Engineer: The target is a bacterial steroid delta-isomerase, and the binder is a nanobody.

Target: MDTAHKIKVVNQYIQAVSTLDLDLIREIYASNATVEDPVGSPRHEGIDAILAFYGRIKGVGVTLALKDTPKCAGNAVAFPFTATIGPTVMDIIDVFEFNEDGKVLSMKAYWGPENRK

Starting nanobody: EVQLVESGGGVVQPGGSLRLSCAASGFTSSKYNDYWYRQAAGIERELIAAITSEGRTNYVDSVKGRFTISRDNSENTMYLQMNSLRAEDTGLYYCARVAVSTDKGVLTLGRRSWGQGTLVTVSS

A model of the two together, with the target as the first chain:
């Protein structure tokens, strides 16, 4: 998997979530993708469930900011960022795993109450 | 020093229209994501509209089709055209701006800058 493509998708993701862009979210994910956010919670399976999840975030107004450069390995990229929801700022690491078509097939978000700022 | 100053708020009857303006000064980046938020009494500030550095516009469902975010070609003034106003649209309206840049191919979003708010009251 091309490193430049993985970085591009991370950039698109940060921008899409931060600007209410569900059409771009649809372009990022494979139709059969899964999202586990946070890890340990029930998975969102398939693009319809994923868009419903991001649609709920859209109504809340989450904004994202990268804390450091994304780290690429194999068919995956991990990236540290903050998510801001009203007065709350959370430290999160997401991991994207890509399919052969360069779509995100799996997203896992690592965050929890002990990381709350 | 960066500044955002909202104007154009006021009292309007249901079904009416208002156009909010936000004047930006002191910003040195070339690209921005720009936003409108609103805050009704007793609730948290809500993001309602965004315009991306590429000019794409996005809205929450409660305002989609009624509100339009835009900005002038210089990106020194952004606007919110509000049509078909409802009582639930009453609140303080804030503009916000985030600088967008790319450092070695990695997207960097700056700190969110806030305006002071302009009051919109929709009452019969």
């Amino acid at each position: 998997m091309d490193t430049a493509h993985k970085i591009k998708v991370v950039n698109q993701y940060i921008q899409a979530v931060s600007t209410l862009d569900l059409d771009l979210i649809r372009e990022i994910y494979a139709s059969n993708a899964t999202v586990e956010d946070p890890v340990g919670s029930p998975r969102h399976e398939g693009i319809d469930a994923i868009l419903a999840f991001y649609g709920r975030i859209k109504g809340v107004g989450v904004t994202l900011a990268l804390k450091d450069t994304p780290k690429c390995a194999g068919n995956a990229v991990a990236f540290p960022f903050t998510a801001t929801i009203g007065p709350t700022v959370m430290d999160i690491i997401d991991v994207f795993e890509f399919n052969e078509d360069g779509k995100v097939l799996s997203m896992k978000a690592y965050w929890g109450p002990e990381n709350r700022k | 020093e960066v500044q955002l100053v909202e104007s154009g708020g006021g009292v309007v009857q249901p079904g009416g229209s208002l156009r909010l303006s936000c004047a930006a000064s002191g910003f040195t980046s070339s690209k921005y994501n720009d936003y409108w938020y609103r805050q009704a009494a007793g609730i948290e500030r809500e993001l309602i509209a965004a315009i991306t550095s590429e000019g794409r516009t996005n809205y929450v469902d409660s305002v989609k089709g009624r509100f339009t975010i835009s900005r002038d070609n210089s990106e020194n003034t952004m606007y919110l055209q509000m049509n078909s106003l409802r009582a639930e649209d009453t609140g303080l309206y804030y503009c916000a701006r985030v600088a967008v840049s790319t450092d070695k191919g990695v997207l960097t979003l700056g700190r969110r800058s806030w305006g002071q708010g302009t009051l919109v009251t929709v009452s019969s």

Where is the site?

Analyst: It spans a helix carrying target N11, I14, Q15, S18 and T19, the adjoining L20 and D21, and a stretch from K58 to P70. Numbering is sequential along each chain, with no antibody scheme. All structures and outcomes here are computed, not measured.

Engineer: Binder N33 hydrogen-bonds to target Q15 and rests on T19, while the binder's G105 backbone bonds to target N11. Would N33G with G105Y mature affinity?

Analyst: No, predicted affinity erodes sharply. No reliable pose emerges. Losing the amide or replacing a flexible glycine could each be responsible.

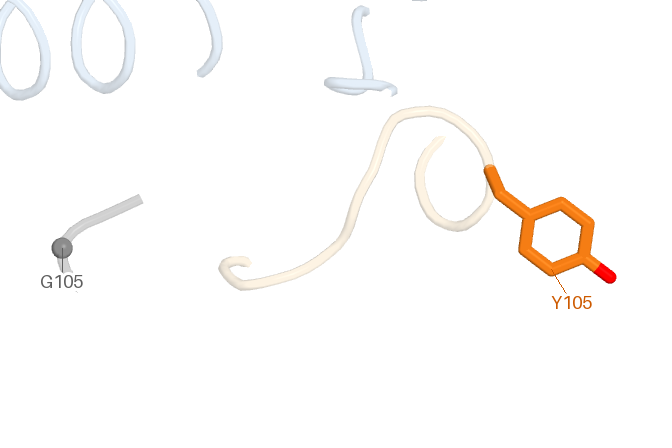
G105Y overlaid on the parent's pose, old side chain gray and new orange, with no target residue (blue elsewhere) near enough to draw. Dashes in these pictures mark polar contacts in a single prediction; the discussion ignores those that don't recur across predictions.

Engineer: In CDR3, G105 bonds to target N11, while V106 and L109 touch target P70 and I14 respectively. What happens with G105M, V106T and L109I?

Analyst: Predicted binding deteriorates greatly. The placement is uncertain, so no single mutation can be blamed.

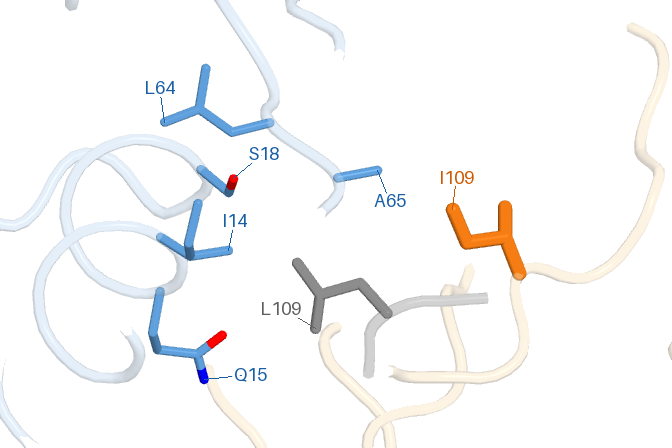
L109I overlaid on the parent's pose, near target I14, S18 and A65.

Engineer: Would I regret ordering V106L alone, at that contact with target P70?

Analyst: Probably, as modelled binding gets much worse. The variant finds no convincing pose. Leucine is still hydrophobic but branches farther from the backbone, so shape seems to matter.

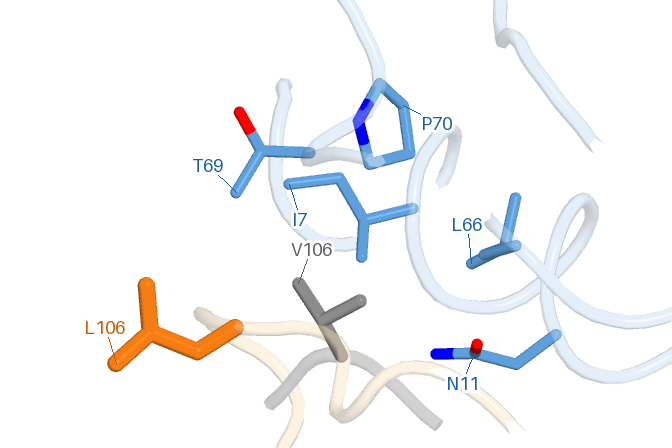
V106L with target I7, T69 and P70.

Engineer: Binder S30 and T108 have no consistent target contact. True or false: S30D with T108R outperforms the parent.

Analyst: True, it is predicted to, and it becomes the parent. Binder D30 still lacks a steady partner, and R108 only grazes target L66 and T69. Arginine's reach may help, but such light contacts hardly explain the gain.

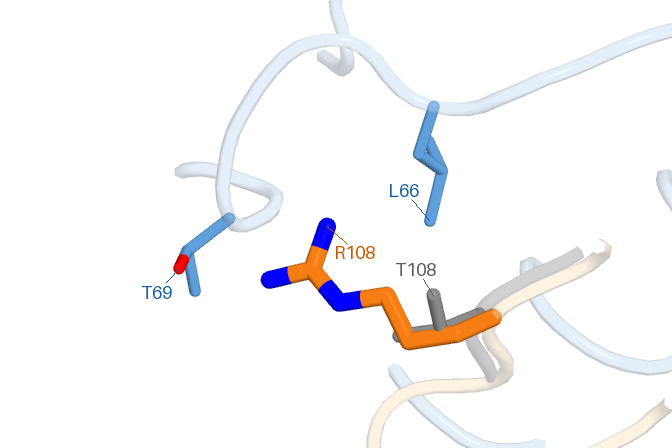
T108R beside target L66 and T69.

Engineer: Binder V106 touches target P70, binder L107 lies against target N11, I14 and Q15, and binder R112 hydrogen-bonds to target T63. Do V106I, L107I and R112Q together loosen the hold?

Analyst: No, the computed hold becomes firmer, and all three carry forward. Binder I106 covers target T69 as well as P70, position 107 keeps its contacts, and Q112 merely brushes target T63. In the framework, L47 gains packing and a backbone hydrogen bond with target G59, and V60 meets target K58. Isoleucine at 106 may help by adding a carbon while keeping valine's branching near the backbone.

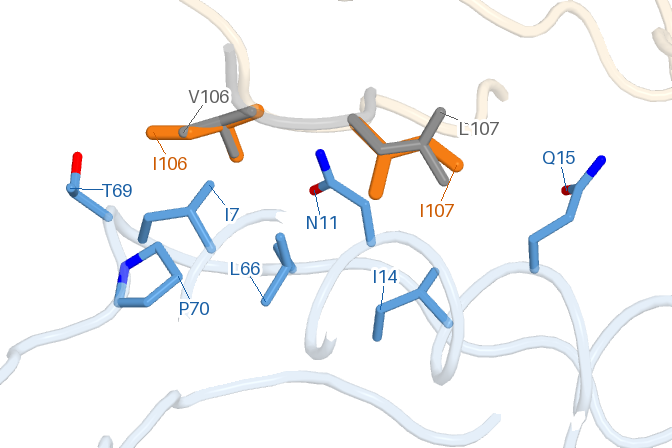
L107I and V106I among target N11, I14, Q15, T69 and P70.

Engineer: Binder S53 grazes target Q15, and binder I107 sits on target N11, I14 and Q15. Is S53T with I107V affinity-maturing?

Analyst: No, expected affinity falls steeply. Binder T53 loses target Q15, and the shorter V107 no longer reaches target I14. Binder I106 shifts from target T69 to I7, and binder L47 stops packing against target G59. Poorer coverage of the helix is a plausible cause, though either mutation could contribute.

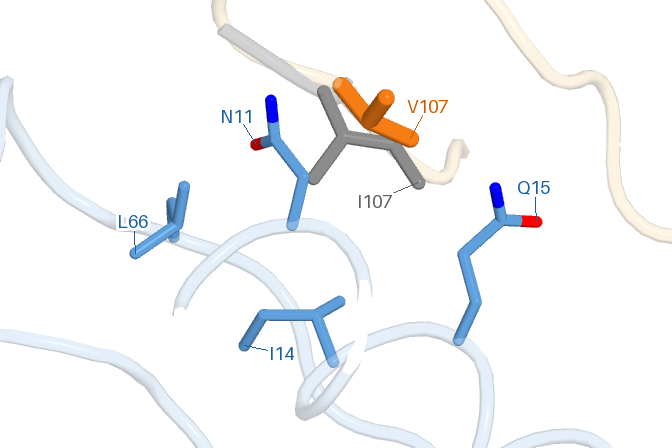
I107V with target N11, I14 and Q15.

Engineer: Binder R56 forms a salt bridge with target D21, and binder G105 has its backbone bond to target N11. How does binding respond to R56Y with G105L?

Analyst: It is predicted to deteriorate severely, with no dependable pose. Tyrosine cannot supply the positive charge, and leucine may distort the loop. Every variant replacing G105 fares badly, but each carries other mutations.

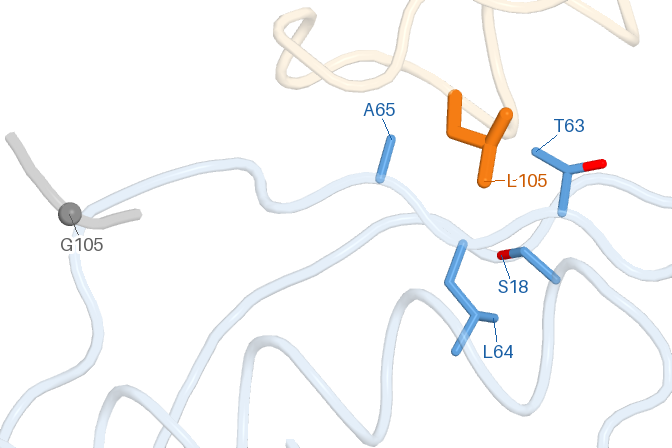
G105L overlaid on the parent's pose, near target S18, T63, L64 and A65.

Engineer: Binder Y59 in CDR2 bonds through its backbone to target K58. Is Y59R an order I'd regret?

Analyst: Probably, since predicted binding gets worse. The backbone bond survives, while binder L47 loses its packing against target G59. The contacts give no firm explanation, though the aromatic ring might support the nanobody's local structure.

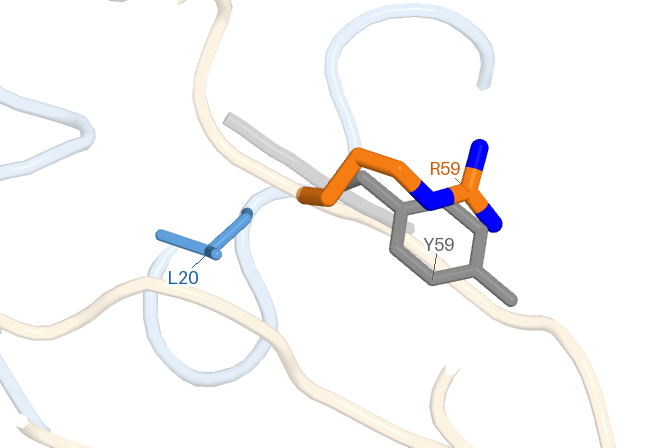
Y59R near target L20.

Engineer: Binder Q112 only skims target T63. True or false: Q112M beats the parent.

Analyst: False, the two are predicted to tie, so the parent stays. Methionine skims target T63 too, suggesting a peripheral position. Binder L47 again loses its packing against target G59, so that contact alone seems to matter little.

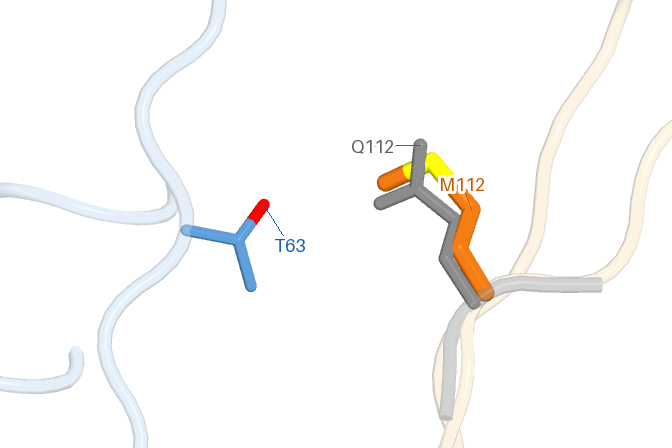
Q112M beside target T63.

Engineer: Binder N58 hydrogen-bonds to the backbone of target T19 and lies against L20 and D21. Does N58T reduce the hold?

Analyst: Yes, the modelled hold is reduced. Threonine retains only the contact with target L20. Its hydroxyl probably cannot reach the backbone that asparagine's longer amide engages.

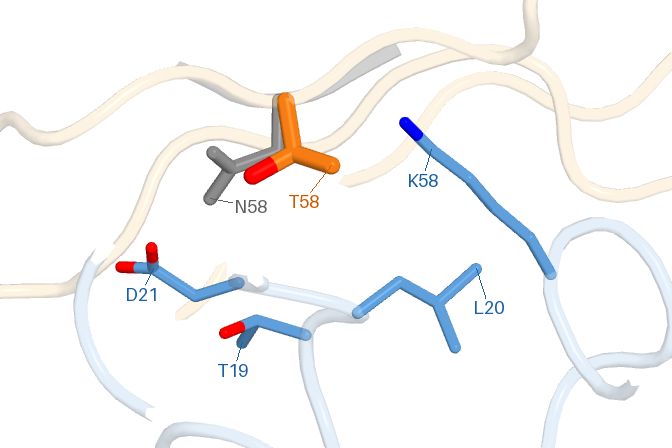
N58T with target T19, L20 and D21.

Engineer: Binder D30, T102 and R111 all lack stable target contacts. Would D30S, T102V and R111P together count as affinity maturation?

Analyst: No, computed affinity erodes heavily. There is no trustworthy pose, and lost side-chain contacts cannot explain that. Proline restricts the backbone and might reshape CDR3, but its effect is not isolated.

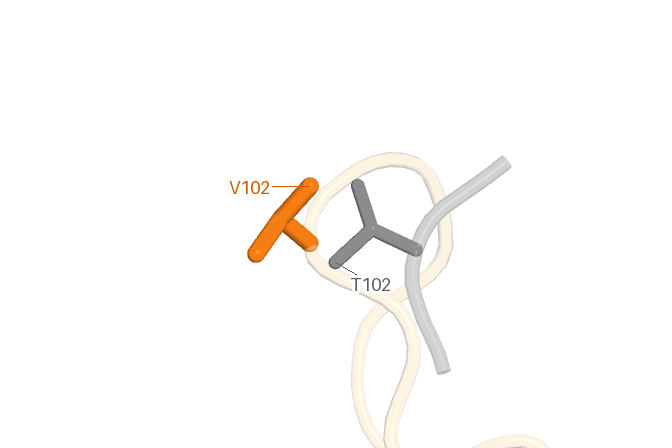
T102V, with no target residue close enough to draw.

Engineer: Binder I106 touches target T69 and P70, and binder I107 touches target N11, I14 and Q15. What happens on reverting both, with I106V and I107L?

Analyst: Binding is expected to deteriorate. Leucine keeps the same partners at 107, whereas valine at 106 loses target T69. That points tentatively to the missing carbon at 106.

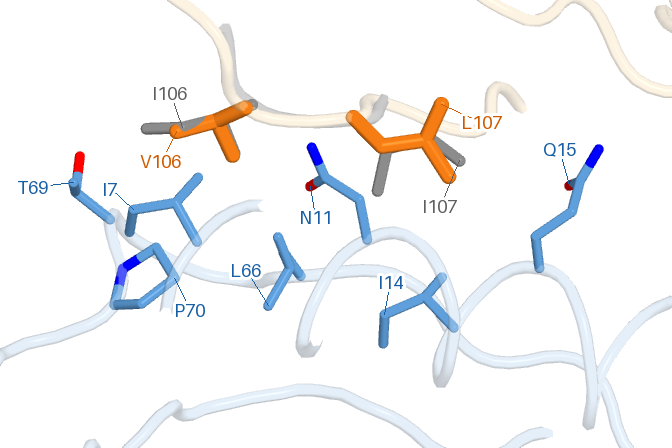
I107L and I106V among target N11, I14, T69 and P70.

Engineer: Binder T52 in CDR2 rests on target T19. Would I regret ordering T52S?

Analyst: No, it improves predicted binding and becomes the parent. Serine still touches target T19, so the contacts leave the gain unexplained. Dropping a methyl while keeping the hydroxyl may let CDR2 settle more comfortably against the helix.

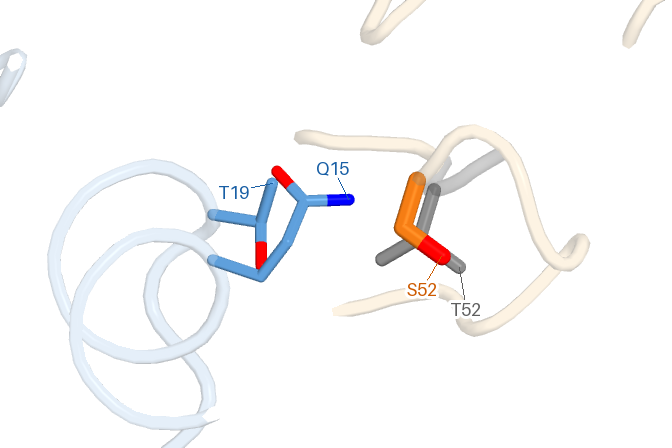
T52S beside target Q15 and T19.

Engineer: Binder S52 touches target T19, binder I107 covers target N11, I14 and Q15, and binder L109 also meets I14. True or false: S52N with I107V and L109V outperforms the parent.

Analyst: False, it is predicted to underperform by a wide margin. Binder N52 keeps target T19, but binder N58 loses its hydrogen bond there. Binder V107 contacts only target N11, and binder V109 moves to target A65. Both shortened side chains thus abandon hydrophobic I14, which probably contributes alongside the lost bond.

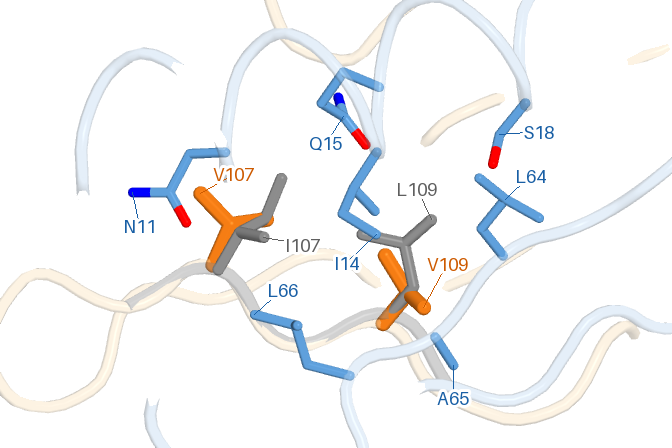
I107V and L109V with target N11, I14, Q15 and A65.

Engineer: Binder I106 lies on target T69 and P70, with neighboring I107 on the helix. Does I106N with I107V weaken the hold?

Analyst: Yes, the predicted hold weakens. Binder N106 trades both partners for target L66, and binder V107 keeps target N11 and I14 but loses Q15. A polar amide probably suits the proline surface poorly, although the smaller valine may share the blame.

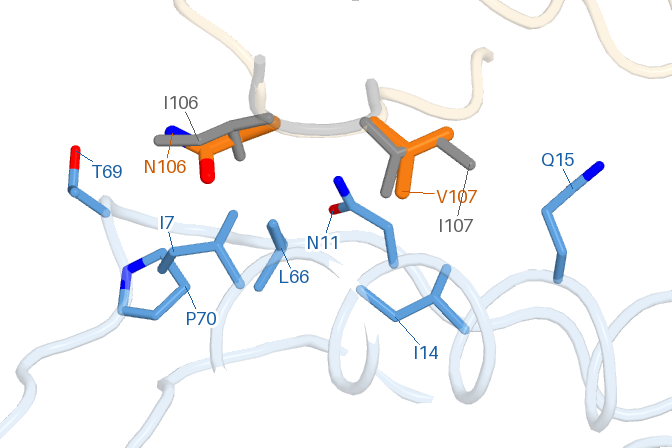
I107V and I106N among target N11, I14, L66 and P70.

Engineer: Binder I107 bonds through its backbone to target N11 and packs against N11, I14 and Q15. Would I107L alone mature affinity?

Analyst: No, predicted affinity stays about flat, and the parent is retained. Leucine preserves all those contacts, so either isomer seems large enough. This suggests that the earlier double reversion suffers mainly from I106V.

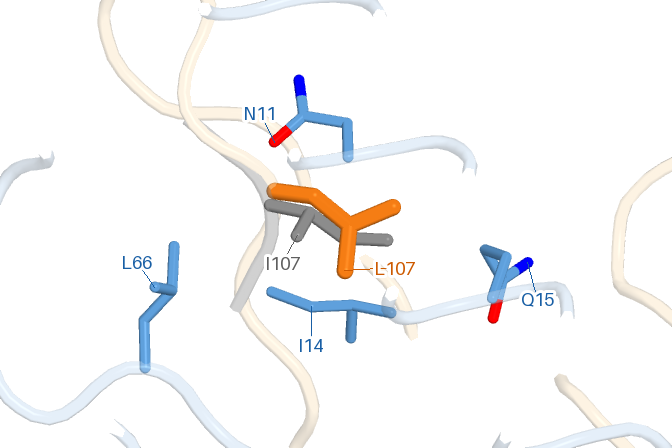
I107L with target N11, I14, Q15 and L66.

Engineer: Which design is best overall?

Analyst: The one carrying S30D, T52S, V106I, L107I, T108R and R112Q. It is predicted to bind far better than the start, with a confidently modelled interface.

Its sequence: EVQLVESGGGVVQPGGSLRLSCAASGFTSDKYNDYWYRQAAGIERELIAAISSEGRTNYVDSVKGRFTISRDNSENTMYLQMNSLRAEDTGLYYCARVAVSTDKGIIRLGRQSWGQGTLVTVSS

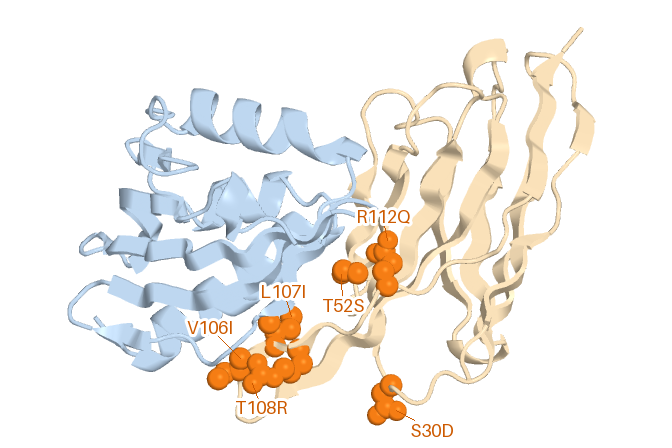
The final complex, target pale blue and binder pale orange, with side chains that differ from the start as orange spheres.

Engineer: What does this target want from a binder?

Analyst: The predictions favor closely fitted hydrophobic side chains in CDR3: isoleucine at 106 against target T69 and P70, and isoleucine or leucine at 107 against target N11, I14 and Q15. The best design also keeps L109 on target I14 and the G105 backbone bonded to target N11.

In CDR2 they favor a small serine at 52 beside target T19 and asparagine at 58 reaching that residue's backbone, with R56 retained opposite target D21. Binder N33 and S53 hydrogen-bond to target Q15, binder Y35 bonds to the backbone of target S18, and framework L47 covers target L20 and G61. Binder position 112 accepts glutamine or methionine.

They disfavor V106L, N58T and Y59R individually. Replacing G105, making 106 polar, shrinking 107 or 109 to valine, removing the R56 charge and putting proline at 111 also look risky, although that evidence comes only from combined mutations.